Editing a nanobody against RsbW

The target is RsbW from Cyanobacteriota.

Target sequence: MPLPQITPLQVPSSLDSLAKVLSWFDQLYQSFIPKSVWLRCQLALAEGFTNAVRHAHKGLSSDLQIDLEVTVLEQQVEIRIWDFGSPFDLMKQIKDLPTDIDHHSGGGRGLKLMRDIADYLSYEQEEDGRNCLLIVKQFSTDY

Starting nanobody, numbered sequentially along the chain: EVQLVESGGGVVQPGGSLRLSCVASRIDFSISLMAWYRQTPGNQRDWLATIALNSIIDYADSVKGRFTVSRDNAKNTVYLQMNSLRPEDTALYYCRDEYMDYWGQGTLVTVSS

The two are predicted to dock like this:
Amino acid sequence: MPLPQITPLQVPSSLDSLAKVLSWFDQLYQSFIPKSVWLRCQLALAEGFTNAVRHAHKGLSSDLQIDLEVTVLEQQVEIRIWDFGSPFDLMKQIKDLPTDIDHHSGGGRGLKLMRDIADYLSYEQEEDGRNCLLIVKQFSTDY
Amino acid sequence: EVQLVESGGGVVQPGGSLRLSCVASRIDFSISLMAWYRQTPGNQRDWLATIALNSIIDYADSVKGRFTVSRDNAKNTVYLQMNSLRPEDTALYYCRDEYMDYWGQGTLVTVSS
């Protein structure tokens, strides 16, 4: 496949969609990507999608759609997840996670996983009024 | 309704081993993020280990090297193998589905001579 490979998906805002999202992601795998990197990206995607459904769209209809986009480049994978929720300070929540989360009892485990996986992580409102979570994972093909 | 049922707790001497099981029902276990926690009286639950849908694992520093988490998706089961047990490992042990925020009822582990 020529690079960059940009692949969109749209699914209902429901945790029931998670299996379809992950199956779709696995179909995008390319052999030059280290398998361990791809599996970590899959986990970050699951966490980002779950966050959109459970937190950003809290109290909104499950008929609301979530747009996703995966971009595969020579040395990185980019995952974009758009939501329509009220902006919230996801980046501050991730930075404020305890270094040792042994005492954490809530959903902060997933946020820690995204922080630990991503080389770049952002959540910003775009010109069309949607919020975009961007997860970027870089890798090297020569190691 | 979703159920998480832990088992395998009991009394063991220091240095001993136990294997805990957590059987899940009525969830899509294959895409779950499963975790183990423990709790002593008067304290909040402490995270121990997490195992993702693709078997990526993370451990708390306090148990790394002694505890091993694994999953068997065919049996809807997550396991916690506990080795080199110490008296401070005495606690009520819980499994949790992190995505769906379901908890089991817990299984008691007592480490004493």
């Amino acid at each position: 496949m020529p690079l960059p490979q940009i692949t969109p998906l749209q699914v209902p805002s429901s945790l029931d969609s998670l299996a379809k999202v992950l199956s779709w992601f696995d179909q995008l795998y390319q052999s030059f990507i280290p398998k361990s990197v791809w599996l970590r990206c899959q986990l970050a995607l699951a966490e980002g999608f779950t966050n959109a459904v459970r937190h950003a769209h809290k109290g909104l209809s499950s008929d609301l759609q979530i747009d996703l986009e995966v971009t595969v480049l020579e040395q990185q994978v980019e995952i974009r997840i758009w939501d329509f929720g009220s902006p919230f300070d996801l980046m501050k929540q991730i930075k404020d996670l305890p270094t040792d989360i042994d005492h954490h009892s809530g959903g902060g485990r997933g946020l820690k996983l995204m922080r630990d996986i991503a080389d770049y992580l952002s959540y910003e409102q775009e010109e069309d009024g949607r919020n975009c979570l961007l997860i970027v994972k870089q890798f090297s093909t020569d190691y | 309704e979703v159920q998480l049922v832990e088992s395998g707790g009991g009394v063991v001497q220091p240095g001993g081993s136990l294997r805990l099981s957590c059987v899940a029902s009525r969830i899509d276990f294959s895409i779950s993020l499963m975790a183990w926690y423990r709790q002593t009286p008067g304290n909040q639950r402490d995270w121990l280990a997490t195992i993702a849908l693709n078997s990526i694992i993370d451990y708390a520093d306090s148990v790394k090297g002694r505890f091993t988490v694994s999953r068997d998706n065919a049996k809807n089961t997550v396991y916690l193998q506990m080795n080199s047990l110490r008296p401070e490992d005495t606690a009520l042990y819980y499994c949790r589905d992190e995505y769906m925020d379901y908890w089991g009822q817990g299984t008691l582990v007592t480490v004493s001579s």

Nothing here was measured: every structure and every effect on binding is a computed prediction.

In the first round, what does the nanobody edit E98D do to predicted affinity for the target? It lowers it. E98, in CDR3, rests against the target's R109 and makes a backbone hydrogen bond to the target's R54. Aspartate keeps the negative charge on a shorter side chain, but the variant cannot be placed reliably on the target, so there are no new contacts to explain the drop. The starting design remains the baseline, the best design so far.

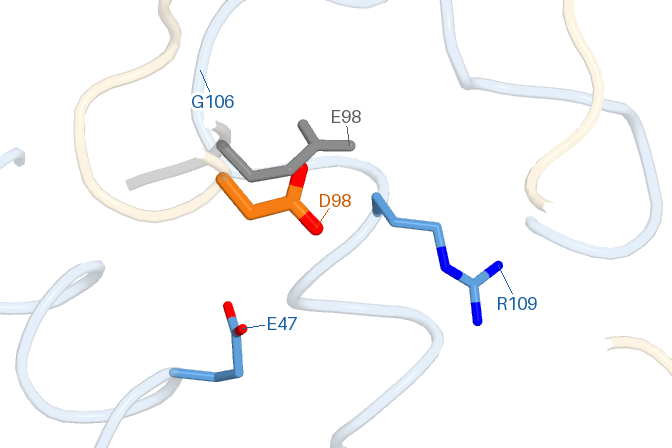
E98D near the target's E47, G106 and R109, with the old side chain in gray, the new one in orange and target residues in blue. Only one of the repeated predictions is pictured each time, with dashes for its possible hydrogen bonds; the description keeps to bonds found in a majority of the models.

What does L53F do to the modelled interaction with the target? It tightens it greatly. Leucine at this CDR2 position touches only the target's L22. Phenylalanine keeps that contact and also reaches Q42, L43 and A46. The broad, nonpolar ring probably fills a largely hydrophobic space among these helical residues that leucine leaves partly empty. L53F enters the baseline.

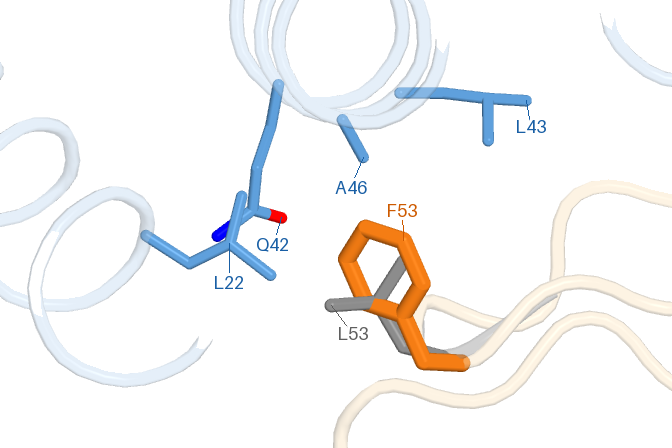
L53F with the target's L22, Q42, L43 and A46.

Do I31T and R96L together make the nanobody a weaker binder in the prediction? No, a stronger one. In CDR1, threonine sits against the target's L18, A19 and L22, just as isoleucine does. In CDR3, R96 hydrogen-bonds to the backbone of the target's S105, whereas leucine finds no lasting contact. These contacts do not account for the gain, and neither edit can be credited alone. Both are carried forward.

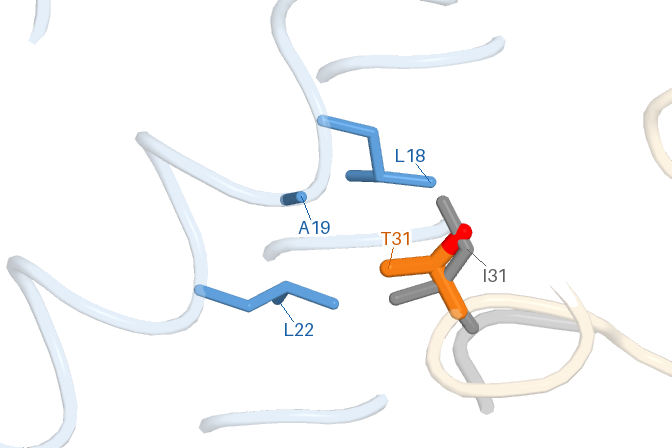
I31T beside the target's L18, A19 and L22.

What effect does A52W have on predicted affinity? It lowers it sharply. The small A52 in CDR2 lies against the target's L43. Tryptophan keeps that contact, reaches L113 and hydrogen-bonds to E47, and the nanobody's N54 now touches L43 too. However, the nanobody's L33, E98 and Y99 lose their contacts with the target's L113, R109 and A46, respectively. The bulky ring probably crowds a close-fitting spot and displaces its neighbors. The baseline keeps alanine.

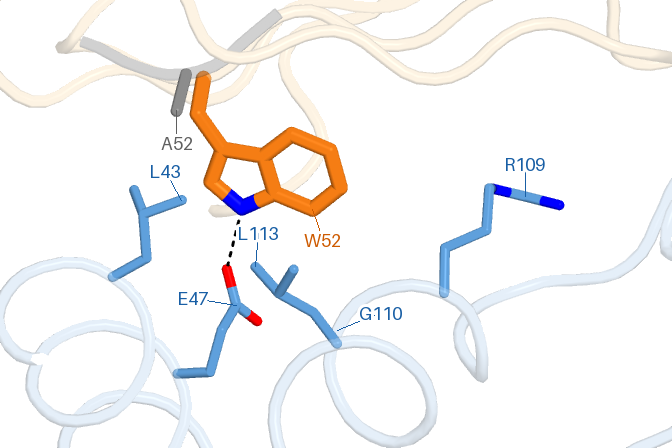
A52W among the target's L43, E47, R109 and L113.

How does N54Y change the computed interaction? It loosens it greatly. N54, in CDR2, hydrogen-bonds to the target's Q42 and to the backbone of L39. Tyrosine lies against both and still bonds to Q42, but the backbone bond is gone. Elsewhere, the nanobody's Q44, E98 and W103 gain contacts with the target loop at H104, G107 and G106, while its T31 loses the target's L18. A compact amide seems to seat this part of CDR2 in a way the large ring cannot. The edit is dropped.

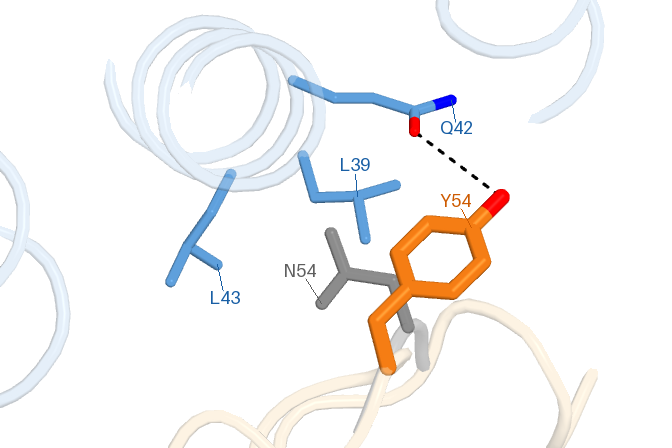
N54Y next to the target's L39, Q42 and L43.

Is the nanobody expected to bind more weakly with Y99F? No, predicted binding is about the same. Y99 in CDR3 lies against the target's L18, A46, E47 and T50, with a backbone hydrogen bond to R54. Phenylalanine exchanges L18 for L43 and keeps the rest, while the nanobody's Q44 and W103 pick up the target's H104 and G106. The tyrosine hydroxyl therefore appears dispensable. With no clear gain, the baseline retains Y99.

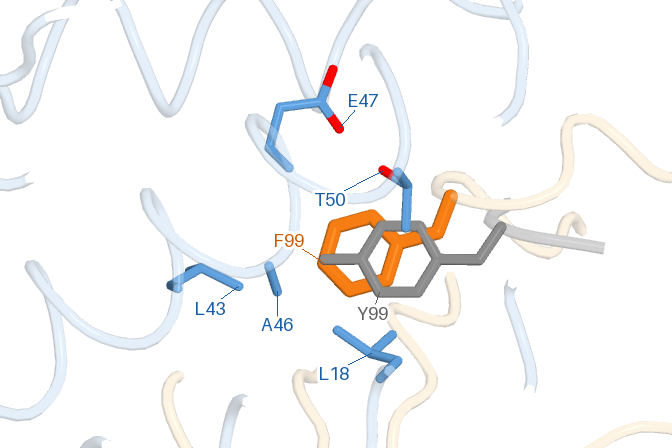
Y99F with the target's L18, L43, A46, E47 and T50.

What do T31V and E98D together do to modelled affinity? They leave it essentially unchanged. Valine, similar in shape to threonine, meets the same target residues, L18, A19 and L22. At position 98, glutamate's contact with the target's R109 gives way to a backbone hydrogen bond from aspartate to R54, and the nanobody's M100 loses the target's L15. Aspartate is tolerated in this combination, unlike in the first round, though the separate effects of the edits are unknown. Neither is kept.

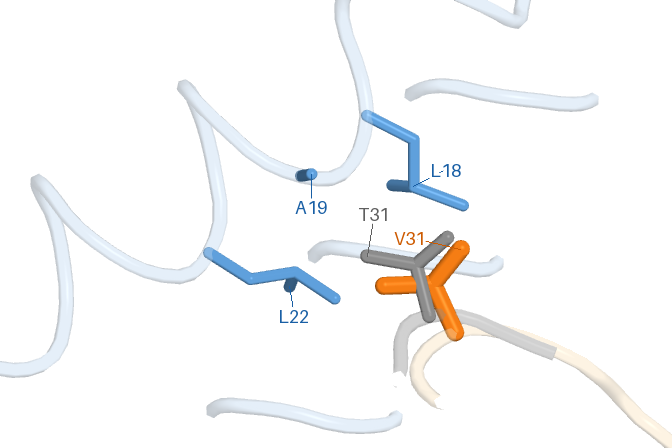
T31V beside the target's L18, A19 and L22.

What happens to the predicted interaction with D101N? Nothing notable; it holds. D101 in CDR3 only grazes the target's R54, and the same is true of asparagine. Removing a negative charge near an arginine could be costly if the two formed a close pair, but this position seems too peripheral for that to matter. The baseline stays as it is.

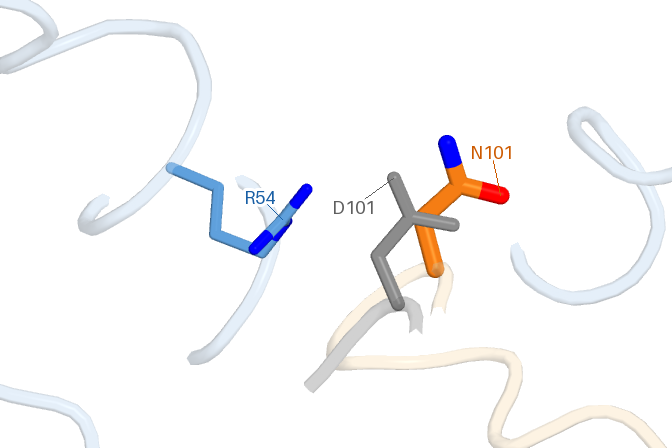
D101N near the target's R54.

Do I56E and Y99K make the nanobody a weaker binder in the model? Yes, much weaker. I56 in CDR2 rests on the target's L39, R40 and L43. Glutamate keeps L39 and forms a salt bridge with R40, but loses L43. At position 99, lysine keeps the target's L18 and the backbone bond to R54, but trades the ring's packing against A46, E47 and T50 for a salt bridge with E47. The nanobody's R45 also gains a contact with the target's S105. Burying charges means stripping water from them, and the new salt bridges probably cannot repay both that cost and the lost packing. The blame cannot be divided between the edits, and both are discarded.

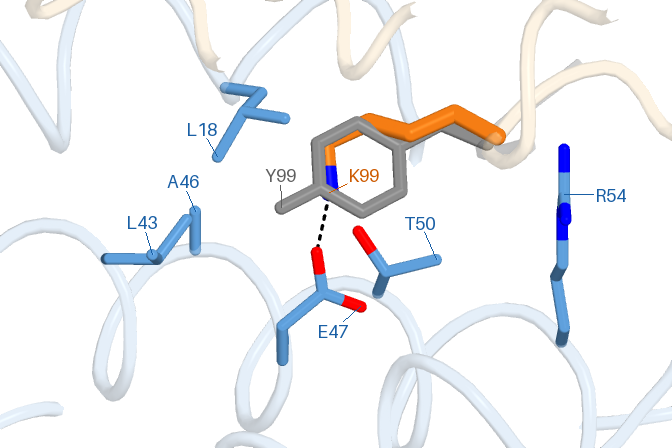
Y99K with the target's L18, A46, E47, T50 and R54.

What does F53Y do to computed affinity? It lowers it. Tyrosine still touches the target's L22 and Q42 and adds a hydrogen bond to Q42, but it loses phenylalanine's contacts with L43 and A46. Accommodating the hydroxyl probably shifts the ring away from these nonpolar residues, at a cost greater than the new bond's worth. F53 stays in the baseline.

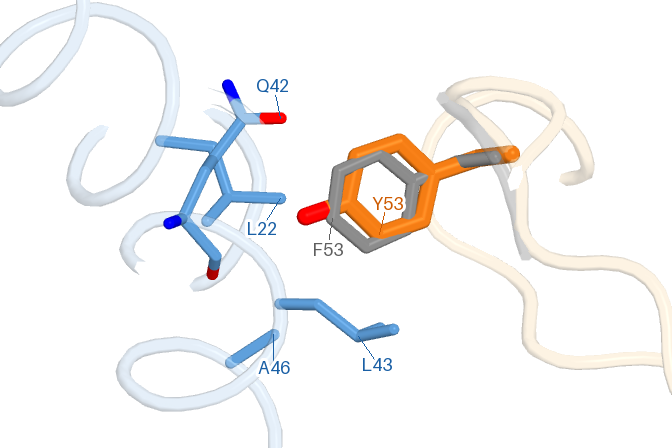
F53Y among the target's L22, Q42, L43 and A46.

How does Y99V affect the modelled interaction? It loosens it. The hydrogen bond to the target's R54 survives, since it comes from the nanobody's backbone, but tyrosine's contacts with the target's L18, A46, E47 and T50 all disappear. Valine is apparently too short to reach this surface, so being hydrophobic is not enough here. The edit is not adopted.

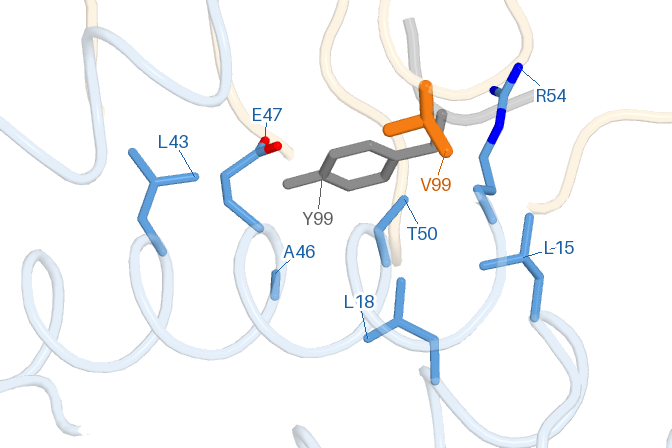
Y99V with the target's L18, A46, E47, T50 and R54.

Does F53M weaken predicted binding? Yes, it does. Methionine touches the target's L22 and L43 but gives up Q42 and A46. It is nonpolar, like phenylalanine, yet its slim, flexible chain probably fills the space less completely than a flat ring, much as with the original leucine. The baseline again keeps F53.

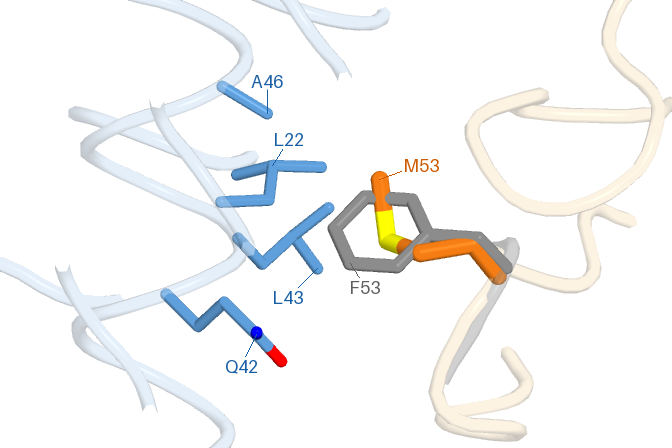
F53M among the target's L22, Q42, L43 and A46.

What does Y99H do to predicted affinity? It raises it. Histidine gives up tyrosine's contacts with the target's L18 and A46, but still lies against E47 and T50 and keeps the backbone bond to R54. It also gains a hydrogen bond to E47. The likely advantage is that a compact ring with a donor nitrogen can both cover this polar stretch of helix and pair with its glutamate. Y99H joins the baseline.

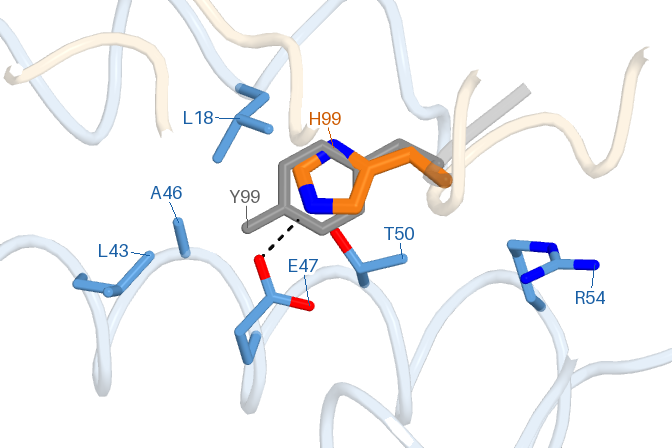
Y99H with the target's L18, A46, E47, T50 and R54.

What do N54L and H99Y together do to the computed interaction? They loosen it greatly. Leucine at 54 touches the target's L39 and Q42 but cannot make asparagine's hydrogen bonds to either. Tyrosine at 99 regains the target's L18 and A46 and loses the hydrogen bond to E47. H99Y undoes the previous gain, and the size of the drop suggests that N54L costs something too, although it is not tested alone against this baseline. Neither edit is carried forward.

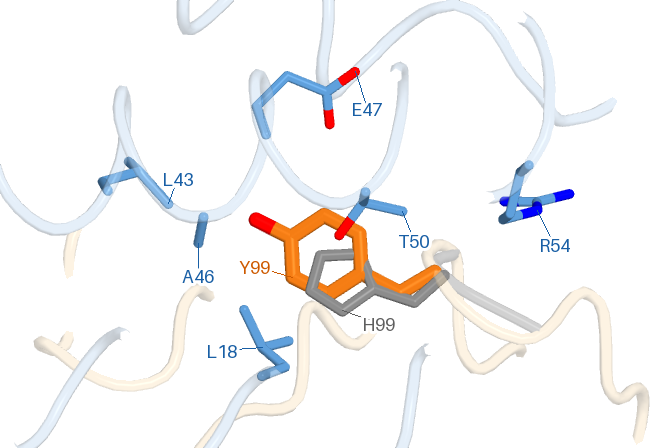
H99Y with the target's L18, A46, E47, T50 and R54.

Is the nanobody predicted to be a weaker binder with D58G and E98V? Yes, far weaker. In the baseline, D58 in CDR2 forms a salt bridge with the target's K112 while sitting near the similarly charged D116. E98 lies against the target's R109 and bonds to R54 through its backbone. The variant has no dependable pose, so its contacts cannot be read. Losing both acids beside positively charged target residues is a plausible cause, as is the flexibility that glycine adds, but neither edit is isolated. The baseline is unchanged.

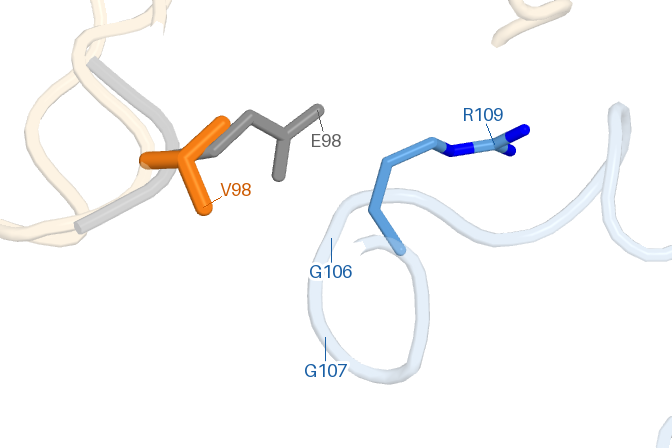
E98V near the target's G106, G107 and R109, with the variant superimposed on the baseline's pose.

What does E98D alone do to modelled affinity on the present baseline? It leaves it about the same. Aspartate keeps glutamate's contact with the target's R109 but loses the backbone bond to R54. It now touches the target's G107 and hydrogen-bonds to its backbone, though it also sits near the negative charge of E47. The nanobody's Y37 gains a hydrogen bond to the target's R109. These gains and losses may roughly cancel, and the contrast with the first round suggests that the edit's effect depends on the rest of the design. E98 is retained.

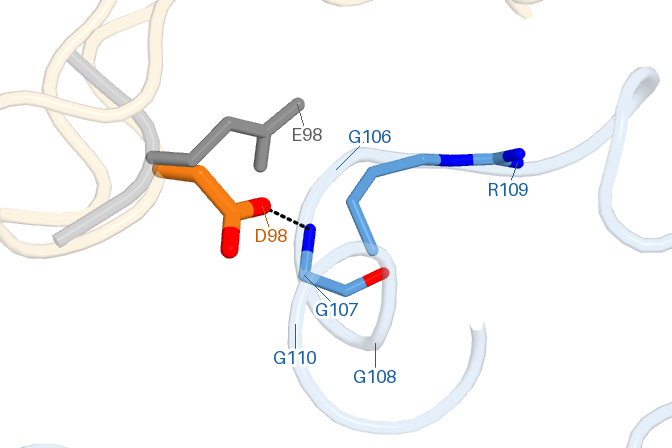
E98D beside the target's G106, G107, G108 and R109.

How does D58E change the predicted interaction? Hardly at all; the interaction holds. The longer glutamate loses aspartate's salt bridge with the target's K112 and remains near the like charge of D116. That particular salt bridge thus appears inessential, at least when position 58 stays acidic. The baseline keeps D58.

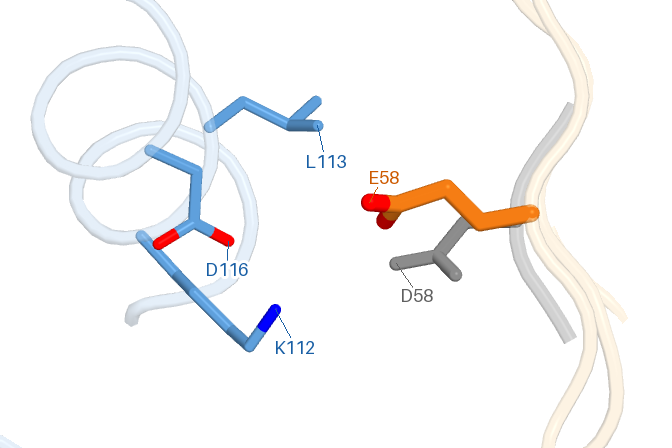
D58E near the target's K112, L113 and D116.

The best design overall carries I31T, L53F, R96L and Y99H. It is predicted to bind far better than the starting nanobody, and its interface is modelled with confidence.

Final sequence: EVQLVESGGGVVQPGGSLRLSCVASRIDFSTSLMAWYRQTPGNQRDWLATIAFNSIIDYADSVKGRFTVSRDNAKNTVYLQMNSLRPEDTALYYCLDEHMDYWGQGTLVTVSS

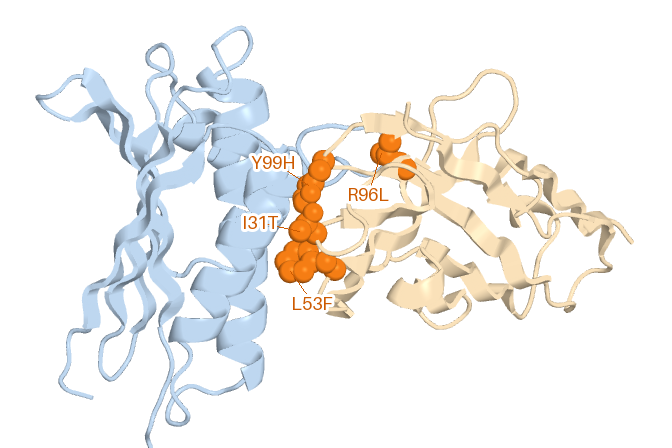
The final complex, with the target in pale blue, the nanobody in pale orange and the side chains that differ from the start as orange spheres.

Against RsbW, the predictions favor a closely fitted CDR2. Phenylalanine at nanobody position 53, spanning the target's L22, Q42, L43 and A46, does better than leucine, methionine or tyrosine. Its neighbors are best left as a small alanine at 52, against the target's L43, and an asparagine at 54, hydrogen-bonding to the target's Q42 and L39 backbone. Isoleucine at 56 supplies further packing on the target's L39, R40 and L43.

In CDR3, the predictions favor a ring at 99, preferably histidine, which pairs with the target's E47. Acidic residues at 98 and 58, near the target's R109 and K112, are the cautious choice, with glutamate the more dependable at 98. Position 31 meets the target's L18, A19 and L22 with threonine, valine or isoleucine, and the favored threonine comes paired with leucine at 96. Position 101 tolerates losing its charge. The final model also retains nanobody L33 against the target's L113, and framework residues D46, W47 and W103 along the target loop from D102 to S105.

The predictions argue against bulky rings at 52 or 54, a short side chain at 99, charging 56 and 99 together, and removing the acids at 58 and 98 together. An added hydrogen bond or salt bridge is favored here only when the surrounding fit largely survives.